Minibinder design against an archaeal Brix domain protein

The site posed a problem of mixed chemistry: its strands and helices carry many nonpolar side chains, while the neighbouring loops hold both acidic and basic groups. A binder must cover the former without stranding the latter away from water. The target was a Brix domain-containing protein from a Thorarchaeota archaeon, possibly a single domain of it, and the binder had 63 residues. All structures and outcomes here were computed, and none has been tested experimentally.

Target sequence: MAELKARLKHSEADAALVVTAFRGNPGRIRVYYPDRDGVVVQMSGSVLRREVLPDSAVRVNRIVRLSVSSNPSELTRNMADLLSRLMQIDWIEESAVHPVGPDHRNDAILRLQDAGSGMTVWTYYHALDAAEIGPRITVSALRGS

Starting binder: MRTIEVAGKKYVIEIDRDKDIRTVRDAKTGKVVALLIGDKFYLFLTKDTSLDTALALMIRLSR

Here is the predicted structure of the unmutated complex.
């Protein structure tokens, strides 16, 4: 913690994300701010990695859309608001992920959608053709830290 | 050591296999923008590295 905050101050960063990957424990993503209380994104289960999804060879250079399922739950909405602030792009509601266009070969859509048991799926789609490329993360809670 | 390009910017990846650390630096400034240490991926968000670029780096490097 102290070393991370020191590095954050040295780097002049606005925020830092720490992703705890994927060693059989429930994972979490912590968001640290230099001057505010942070946020913890609690994951449930394992992360579905890109190599098991259909279009795992796609190279992604940027995220061009934050897509949110229609009538999102409170958790999905709060996740959308968090990521919208961090990415500085507005999220949009849409019932399905739609392609952005043919010039987006190396772009992704970040999709948030309701899952069973009040959870939220966080995944990525290829902006060119709306194929899911992952990784896929199931979020169970969003908490203050 | 290898160089990758994400969102029009070049990054250098340094690998320390003894410590299981990968360090990603901005090729122009040398500043660290990401670390992979064991099972943790650290992304530093600055005015020069947006969240969308950092997440794209994470996606590309998580293979």
């Amino acid at each position: 913690m102290a070393e991370l905050k020191a590095r954050l101050k040295h780097s002049e960063a606005d925020a830092a994300l720490v992703v705890t990957a994927f060693r059989g424990n429930p994972g979490r993503i912590r968001v640290y701010y230099p001057d505010r209380d942070g946020v913890v994104v609690q994951m449930s289960g394992s992360v579905l990695r890109r190599e098991v999804l259909p279009d795992s060879a796609v190279r992604v250079n940027r995220i061009v859309r934050l897509s949110v399922s229609s009538n999102p739950s409170e958790l999905t909405r709060n996740m959308a608001d968090l990521l919208s602030r961090l990415m500085q792009i507005d999220w949009i509601e849409e019932s399905a992920v739609h392609p952005v266009g043919p010039d987006h070969r190396n772009d992704a859509i970040l999709r948030l959608q309701d899952a069973g048991s009040g959870m939220t799926v966080w995944t990525y789609y290829h902006a060119l053709d709306a194929a899911e490329i992952g990784p896929r993360i199931t979020v169970s809670a969003l908490r203050g830290s | 050591m290898r160089t990758i390009e994400v969102a029009g910017k070049k990054y250098v990846i340094e690998i320390d296999r003894d410590k299981d650390i990968r360090t990603v630096r901005d090729a122009k400034t040398g500043k660290v923008v990401a670390l992979l240490i064991g099972d943790k991926f650290y992304l530093f968000l600055t005015k020069d590295t947006s969240l969308d670029t950092a997440l794209a780096l994470m996606i590309r490097l998580s293979r």

Each variant was built from, and compared with, the best design so far, called the incumbent. Changes always refer to the binder.

Variant 1. K40T/D52S/I59M altered one position in the binder's fifth strand and two in its helix. The old residues had no assignable contacts, because the starting design could not be placed on the target with confidence. The predicted effect was large and positive, and this variant became the incumbent. Thr40 lay against target Thr20, Ser52 hydrogen-bonded to the backbone of target Ile63 and touched Met87, and Met59 rested on target Val60 and Tyr124. Removing two charges and adding a flexible nonpolar side chain may have suited this largely uncharged surface, but no single change could be credited.

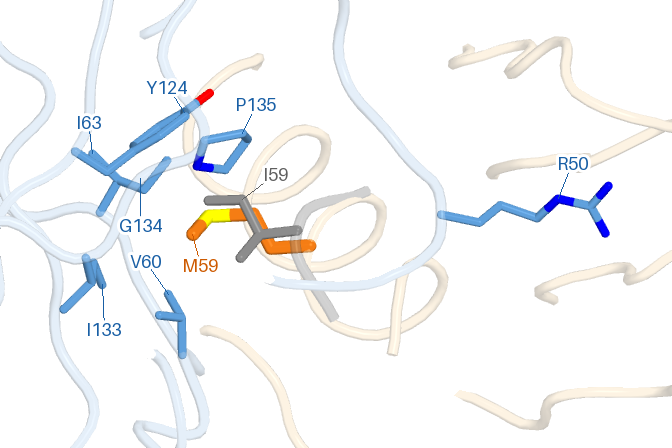
I59M, with the old side chain in gray, the new one in orange and target residues, including Val60, Ile63 and Tyr124, in blue. Throughout, dashed lines are the polar contacts of just the one model drawn; the text counts only contacts that most of the models share.

Variant 2. L55F replaced a helix leucine that sat against target Ile63 and Trp122. It was predicted to be strongly deleterious. Phe55 reached Trp122 but not Ile63, and the binder shifted. The backbone hydrogen bond from binder Ala7 to target Asn61 disappeared, as did the packing of binder Phe41 and Leu51 on target Val19 and Leu17, respectively. The rigid ring probably could not fit where leucine had.

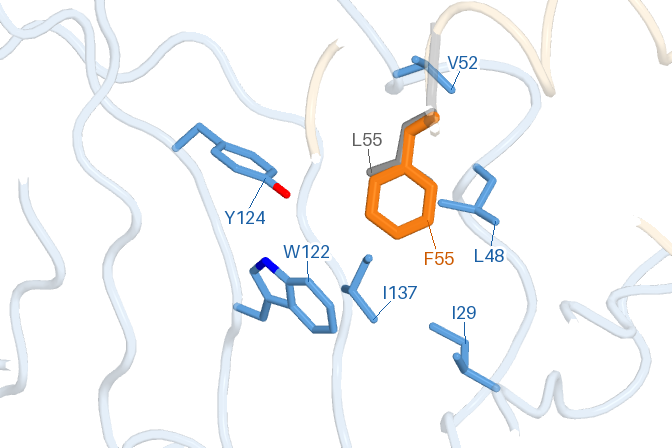
L55F near target Trp122 and Tyr124, with the old binder laid onto the new pose.

Variant 3. F41H changed a fifth-strand residue that met target Val19 through both backbone hydrogen bonding and side-chain packing. The change was predicted to be beneficial and was carried forward. His41 preserved the backbone pairing, although neither it nor binder Met58 now packed against Val19. The contacts did not explain the gain, but they suggested that a nonpolar ring was dispensable here.

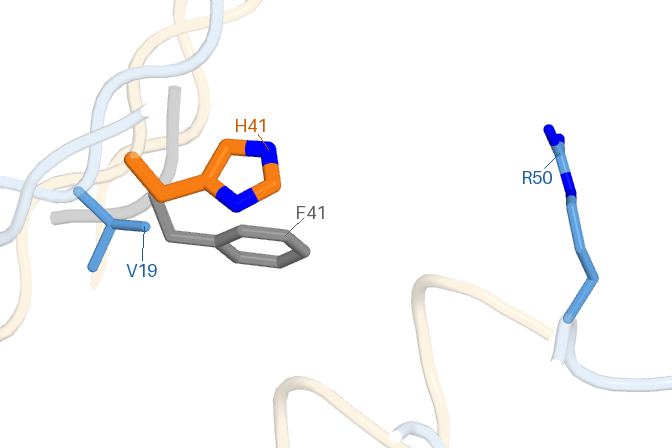
F41H beside target Val19 and Arg50.

Variant 4. L55Q put an amide in place of the leucine touching target Ile63 and Trp122. A large negative effect was predicted. Gln55 instead lay against target Tyr124 and hydrogen-bonded to it. Three binder residues also lost packing partners on the target: Thr40 left Thr20, Leu51 left Leu17, and Ser52 left Met87. The new hydrogen bond was apparently a poor exchange for leucine's nonpolar fit.

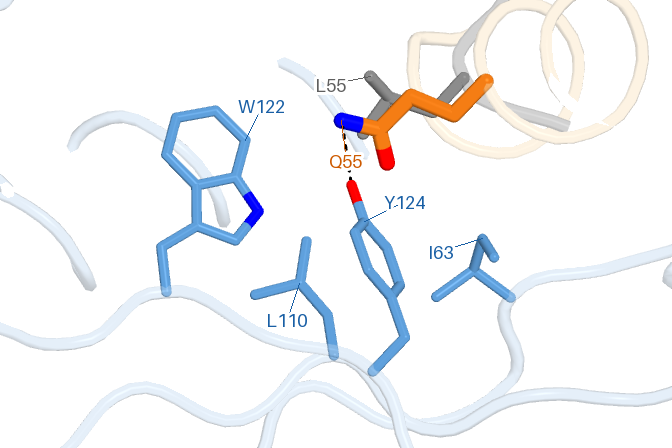
L55Q among target Ile63, Leu110, Trp122 and Tyr124.

Variant 5. Y42R exchanged a fifth-strand tyrosine, which rested on target Val18, for arginine. The predicted effect was strongly negative. No reliable binding arrangement emerged, so the new residue's contacts could not be read. Plausibly, a flexible, charged side chain covered the valine less well than an aromatic ring.

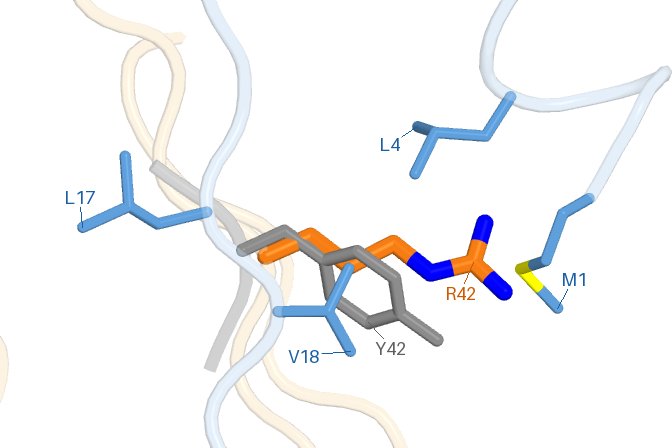
Y42R with target Leu4, Leu17 and Val18.

Variant 6. S50P fell in the loop just before the binder's helix, where serine touched target Met87 and Gln88. Its predicted effect was positive, and the proline joined the incumbent. Pro50 had the same partners as serine. Its ring restricts the backbone and may have held the start of the helix in a suitable shape, although the contacts alone showed no reason for the gain.

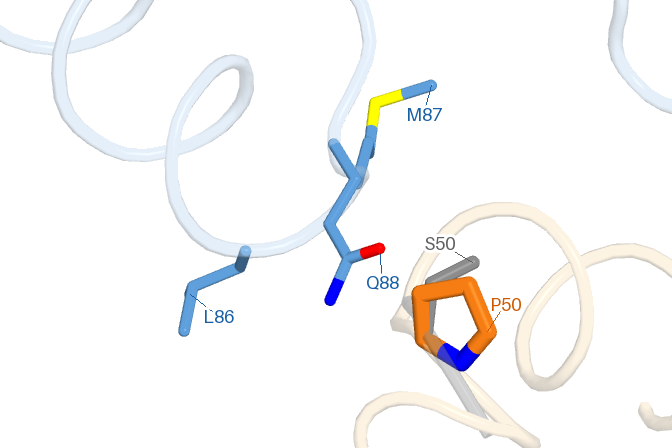
S50P next to target Leu86, Met87 and Gln88.

Variant 7. L35I swapped isomers in the fourth strand, at a position that only grazed target Arg7. It was predicted to be neutral and was not retained. Ile35 brushed the same arginine, so this marginal contact seemed indifferent to where the side chain branched.

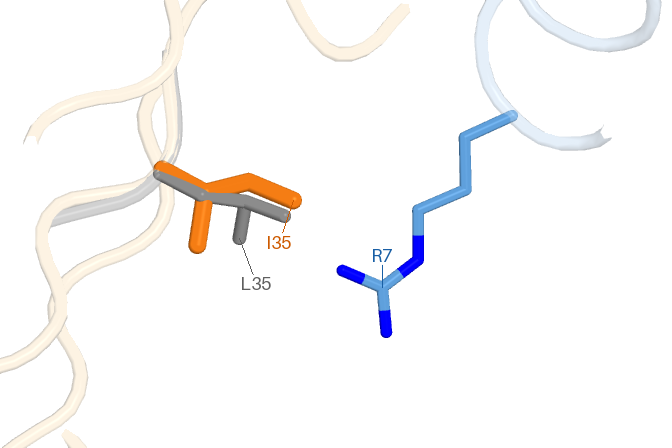
L35I near target Arg7.

Variant 8. R60Y replaced an arginine late in the helix that lay along target Arg59 and Val60 and hydrogen-bonded to Asn61, despite the like charge of Arg59. The substitution was predicted to be severely deleterious. Tyr60 found no lasting partner, and binder Leu55 lost its contact with target Trp122. Arginine's reach and hydrogen bonding probably outweighed any repulsion, so the close pair of positive charges was a misleading guide.

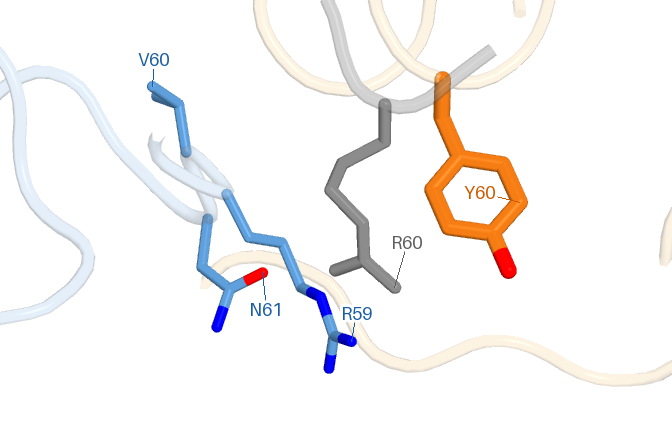
R60Y by the target loop residues Arg59, Val60 and Asn61.

Variant 9. V12T/L36K/L55Q combined changes at two strand positions that had no persistent target contact with another replacement of the leucine on target Ile63 and Trp122. Together they had a negative predicted effect. Thr12 and Lys36 likewise found no steady partners, while Gln55 touched Ile63 and Tyr124 and hydrogen-bonded to the latter. Binder Ala56 gained contact with target Val60 and Asn61, but binder Arg60 lost Val60. Glutamine was the likeliest cause given variant 4, though this combination could not establish that.

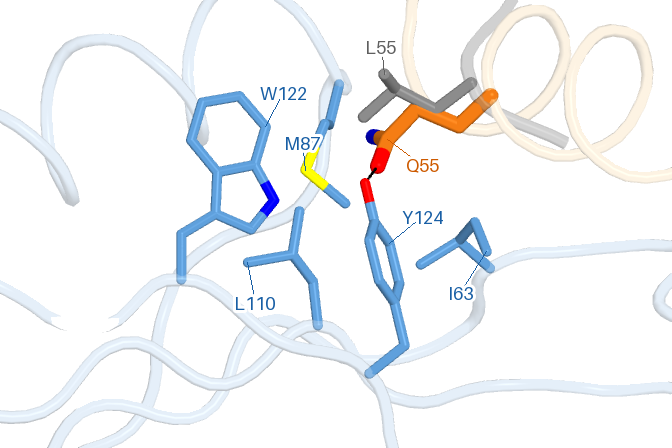
L55Q, as part of the triple change, with target Ile63, Met87, Trp122 and Tyr124.

Variant 10. L55Q was tried alone again, now on the incumbent carrying Pro50, where leucine still contacted target Ile63 and Trp122. It was predicted to be deleterious, though by a smaller margin than in variant 4. Gln55 again packed and hydrogen-bonded with target Tyr124, and binder Leu45 lost its packing on target Ala15. Glutamine alone thus sufficed for a setback like that of variant 9. With variant 2, this suggested that the position needed both leucine's shape and its nonpolar character.

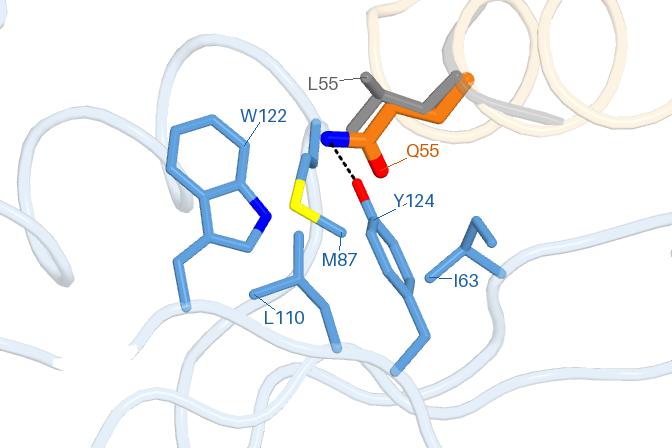
L55Q as a single change, with target Ile63, Leu110, Trp122 and Tyr124.

Variant 11. Y11F removed the hydroxyl from a second-strand residue with no stable target contact. The predicted effect was negligible, and tyrosine stayed. Phe11 was equally uninvolved, as expected for a conservative change away from the interface.

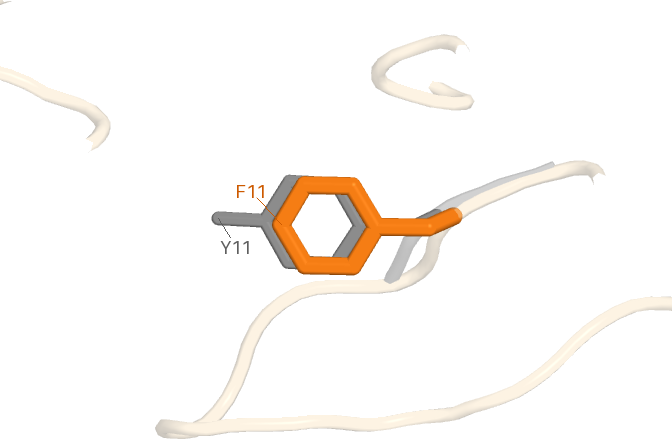
Y11F, with no target residue close enough to be drawn.

Variant 12. R63Q removed the side-chain charge of the binder's last residue, which had no consistent partner on the target. The prediction was neutral, leaving the incumbent unchanged. Gln63 made only glancing contact with target Arg50, presumably too little to matter.

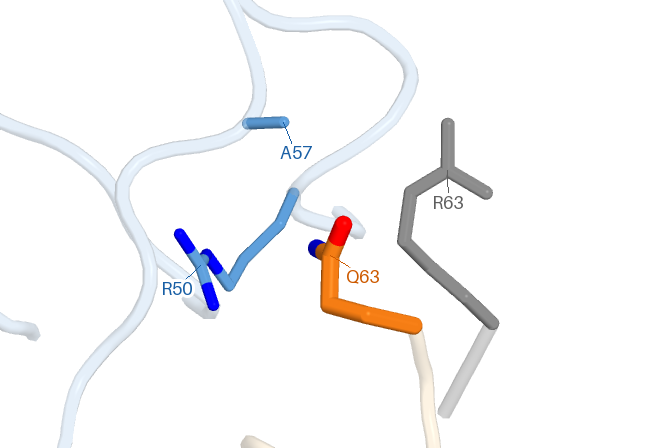
R63Q near target Arg50 and Ala57.

Variant 13. P50T replaced the proline lying against target Met87 and Gln88. The predicted effect was negative and large. Thr50 kept Gln88 but lost Met87. Since serine had reached both, the absence of proline's ring was unlikely to be the whole reason; threonine's branch close to the backbone may have fitted this junction poorly.

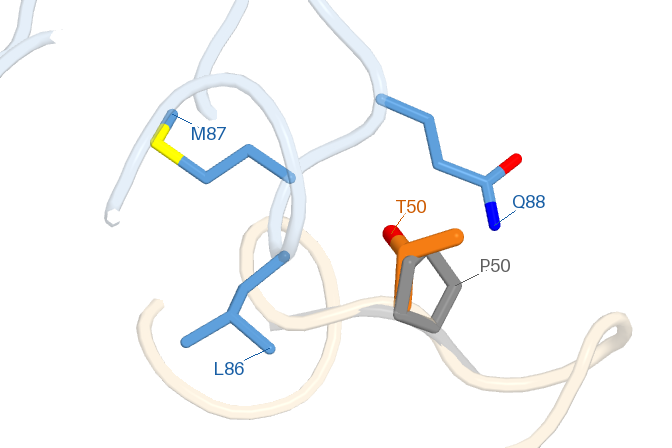
P50T alongside target Leu86, Met87 and Gln88.

Variant 14. R22K exchanged one basic residue for another at a third-strand position without lasting target contact. It was predicted to be neutral and was set aside. Lys22 also had no steady partner, and the conserved charge probably left the binder's surface much as it was.

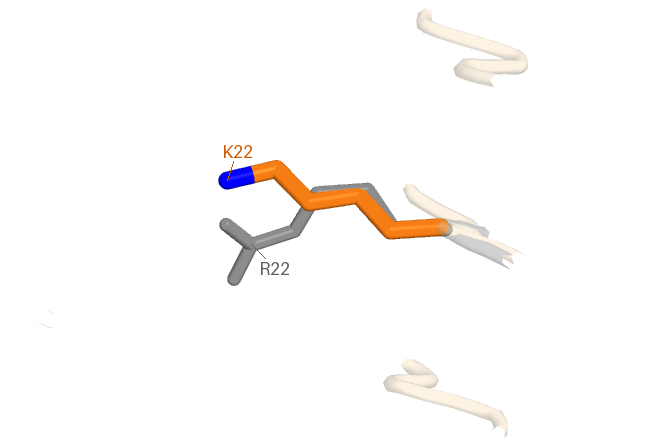
R22K, with no target residue within drawing range.

Variant 15. K47Y/P50S/S52N altered the loop and the start of the helix. In the incumbent, Lys47 made a backbone hydrogen bond to target Asp14, Pro50 touched Met87 and Gln88, and Ser52 lay against Met87, whose backbone was now its hydrogen-bonding partner. The combination was predicted to be highly deleterious. The binder could no longer be placed reliably. Serine at position 50 had been compatible with a defined complex earlier, so Tyr47 or the larger Asn52 probably contributed, but their effects were not separated.

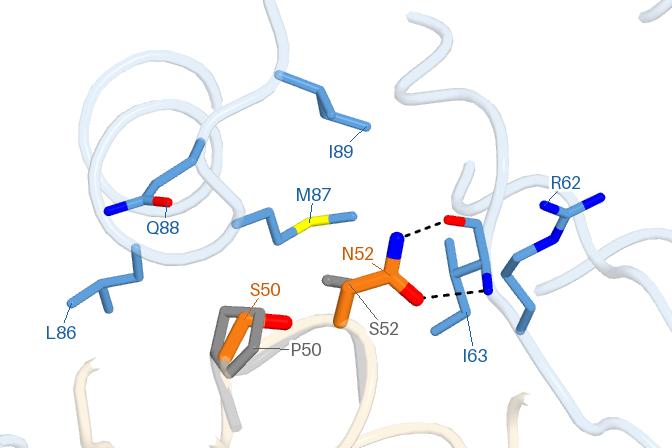
S52N and P50S near target Ile63, Leu86, Met87 and Gln88.

Variant 16. T40F/L45M/L55M changed two residues in the fifth strand and one in the helix. Thr40 lightly touched target Val18, Val19 and Thr20; Leu45 paired its backbone with Asp14 and Ala15 and packed against Ala15, Leu17 and Leu86; and Leu55 contacted Ile63 and Trp122. A strongly negative effect was predicted. The model gave no dependable arrangement from which to read contacts. Added bulk at position 40 or the loss of either branched leucine could have spoiled the fit, and none could be singled out.

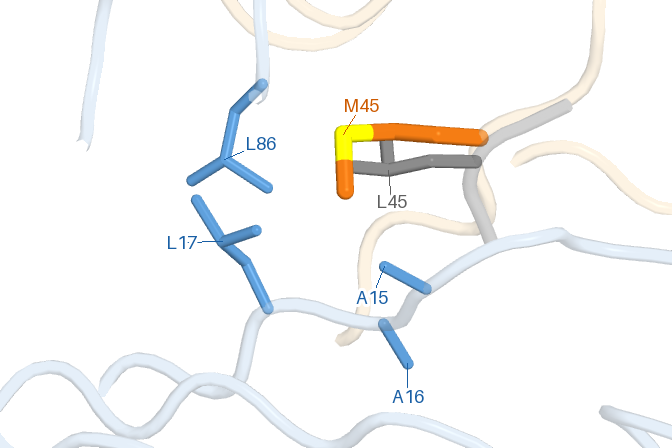
L45M with target Ala15, Ala16, Leu17 and Leu86.

The best design overall was the incumbent established by variant 6, carrying K40T/F41H/S50P/D52S/I59M. It was predicted to be far better than the start, with a confidently modelled interface.

Final binder: MRTIEVAGKKYVIEIDRDKDIRTVRDAKTGKVVALLIGDTHYLFLTKDTPLSTALALMMRLSR

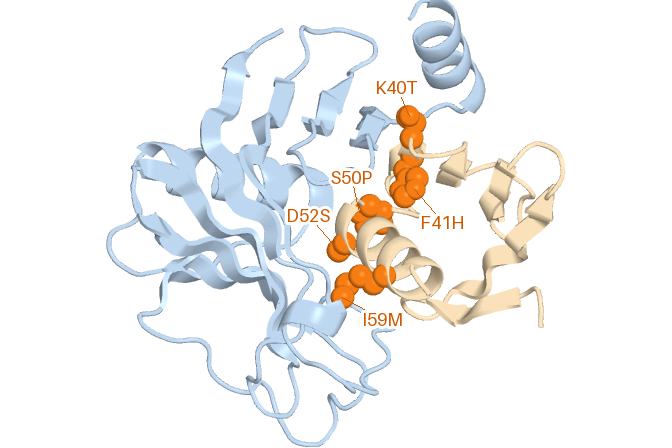
The final complex, with the target in pale blue, the binder in pale orange and the side chains that differ from the start as orange spheres.

For this target, the predictions favored a binder that laid a strand alongside the target's own. Binder His41, Leu43 and Leu45 paired their backbones with target Val19, Leu17 and Asp14/Ala15, respectively. Nonpolar and aromatic side chains accompanied this pairing: binder Tyr42 on target Val18, Leu43 on Leu17, Phe44 on Leu4 and Ala16, and Leu45 on Ala15, Leu17 and Leu86. Histidine was preferred to phenylalanine at position 41. At the margins, binder Ala7 paired with the backbone of target Asn61, and binder Lys31 formed a salt bridge with target Glu12, though neither was varied.

The predictions also favored a closely fitted helix, entered through Pro50, with Leu51 and a small polar Ser52 near target Met87. Further along, they favored leucine at 55 against target Ile63 and Trp122, and arginine at 60 reaching target Asn61. Between these, Met59 covered target Arg49, Val60 and Tyr124, although it and Ser52 were only ever tested in combinations. The substitutions to avoid were arginine at 42, threonine at 50, phenylalanine or glutamine at 55, and tyrosine at 60, while modest changes at peripheral positions 11, 22, 35 and 63 made little predicted difference.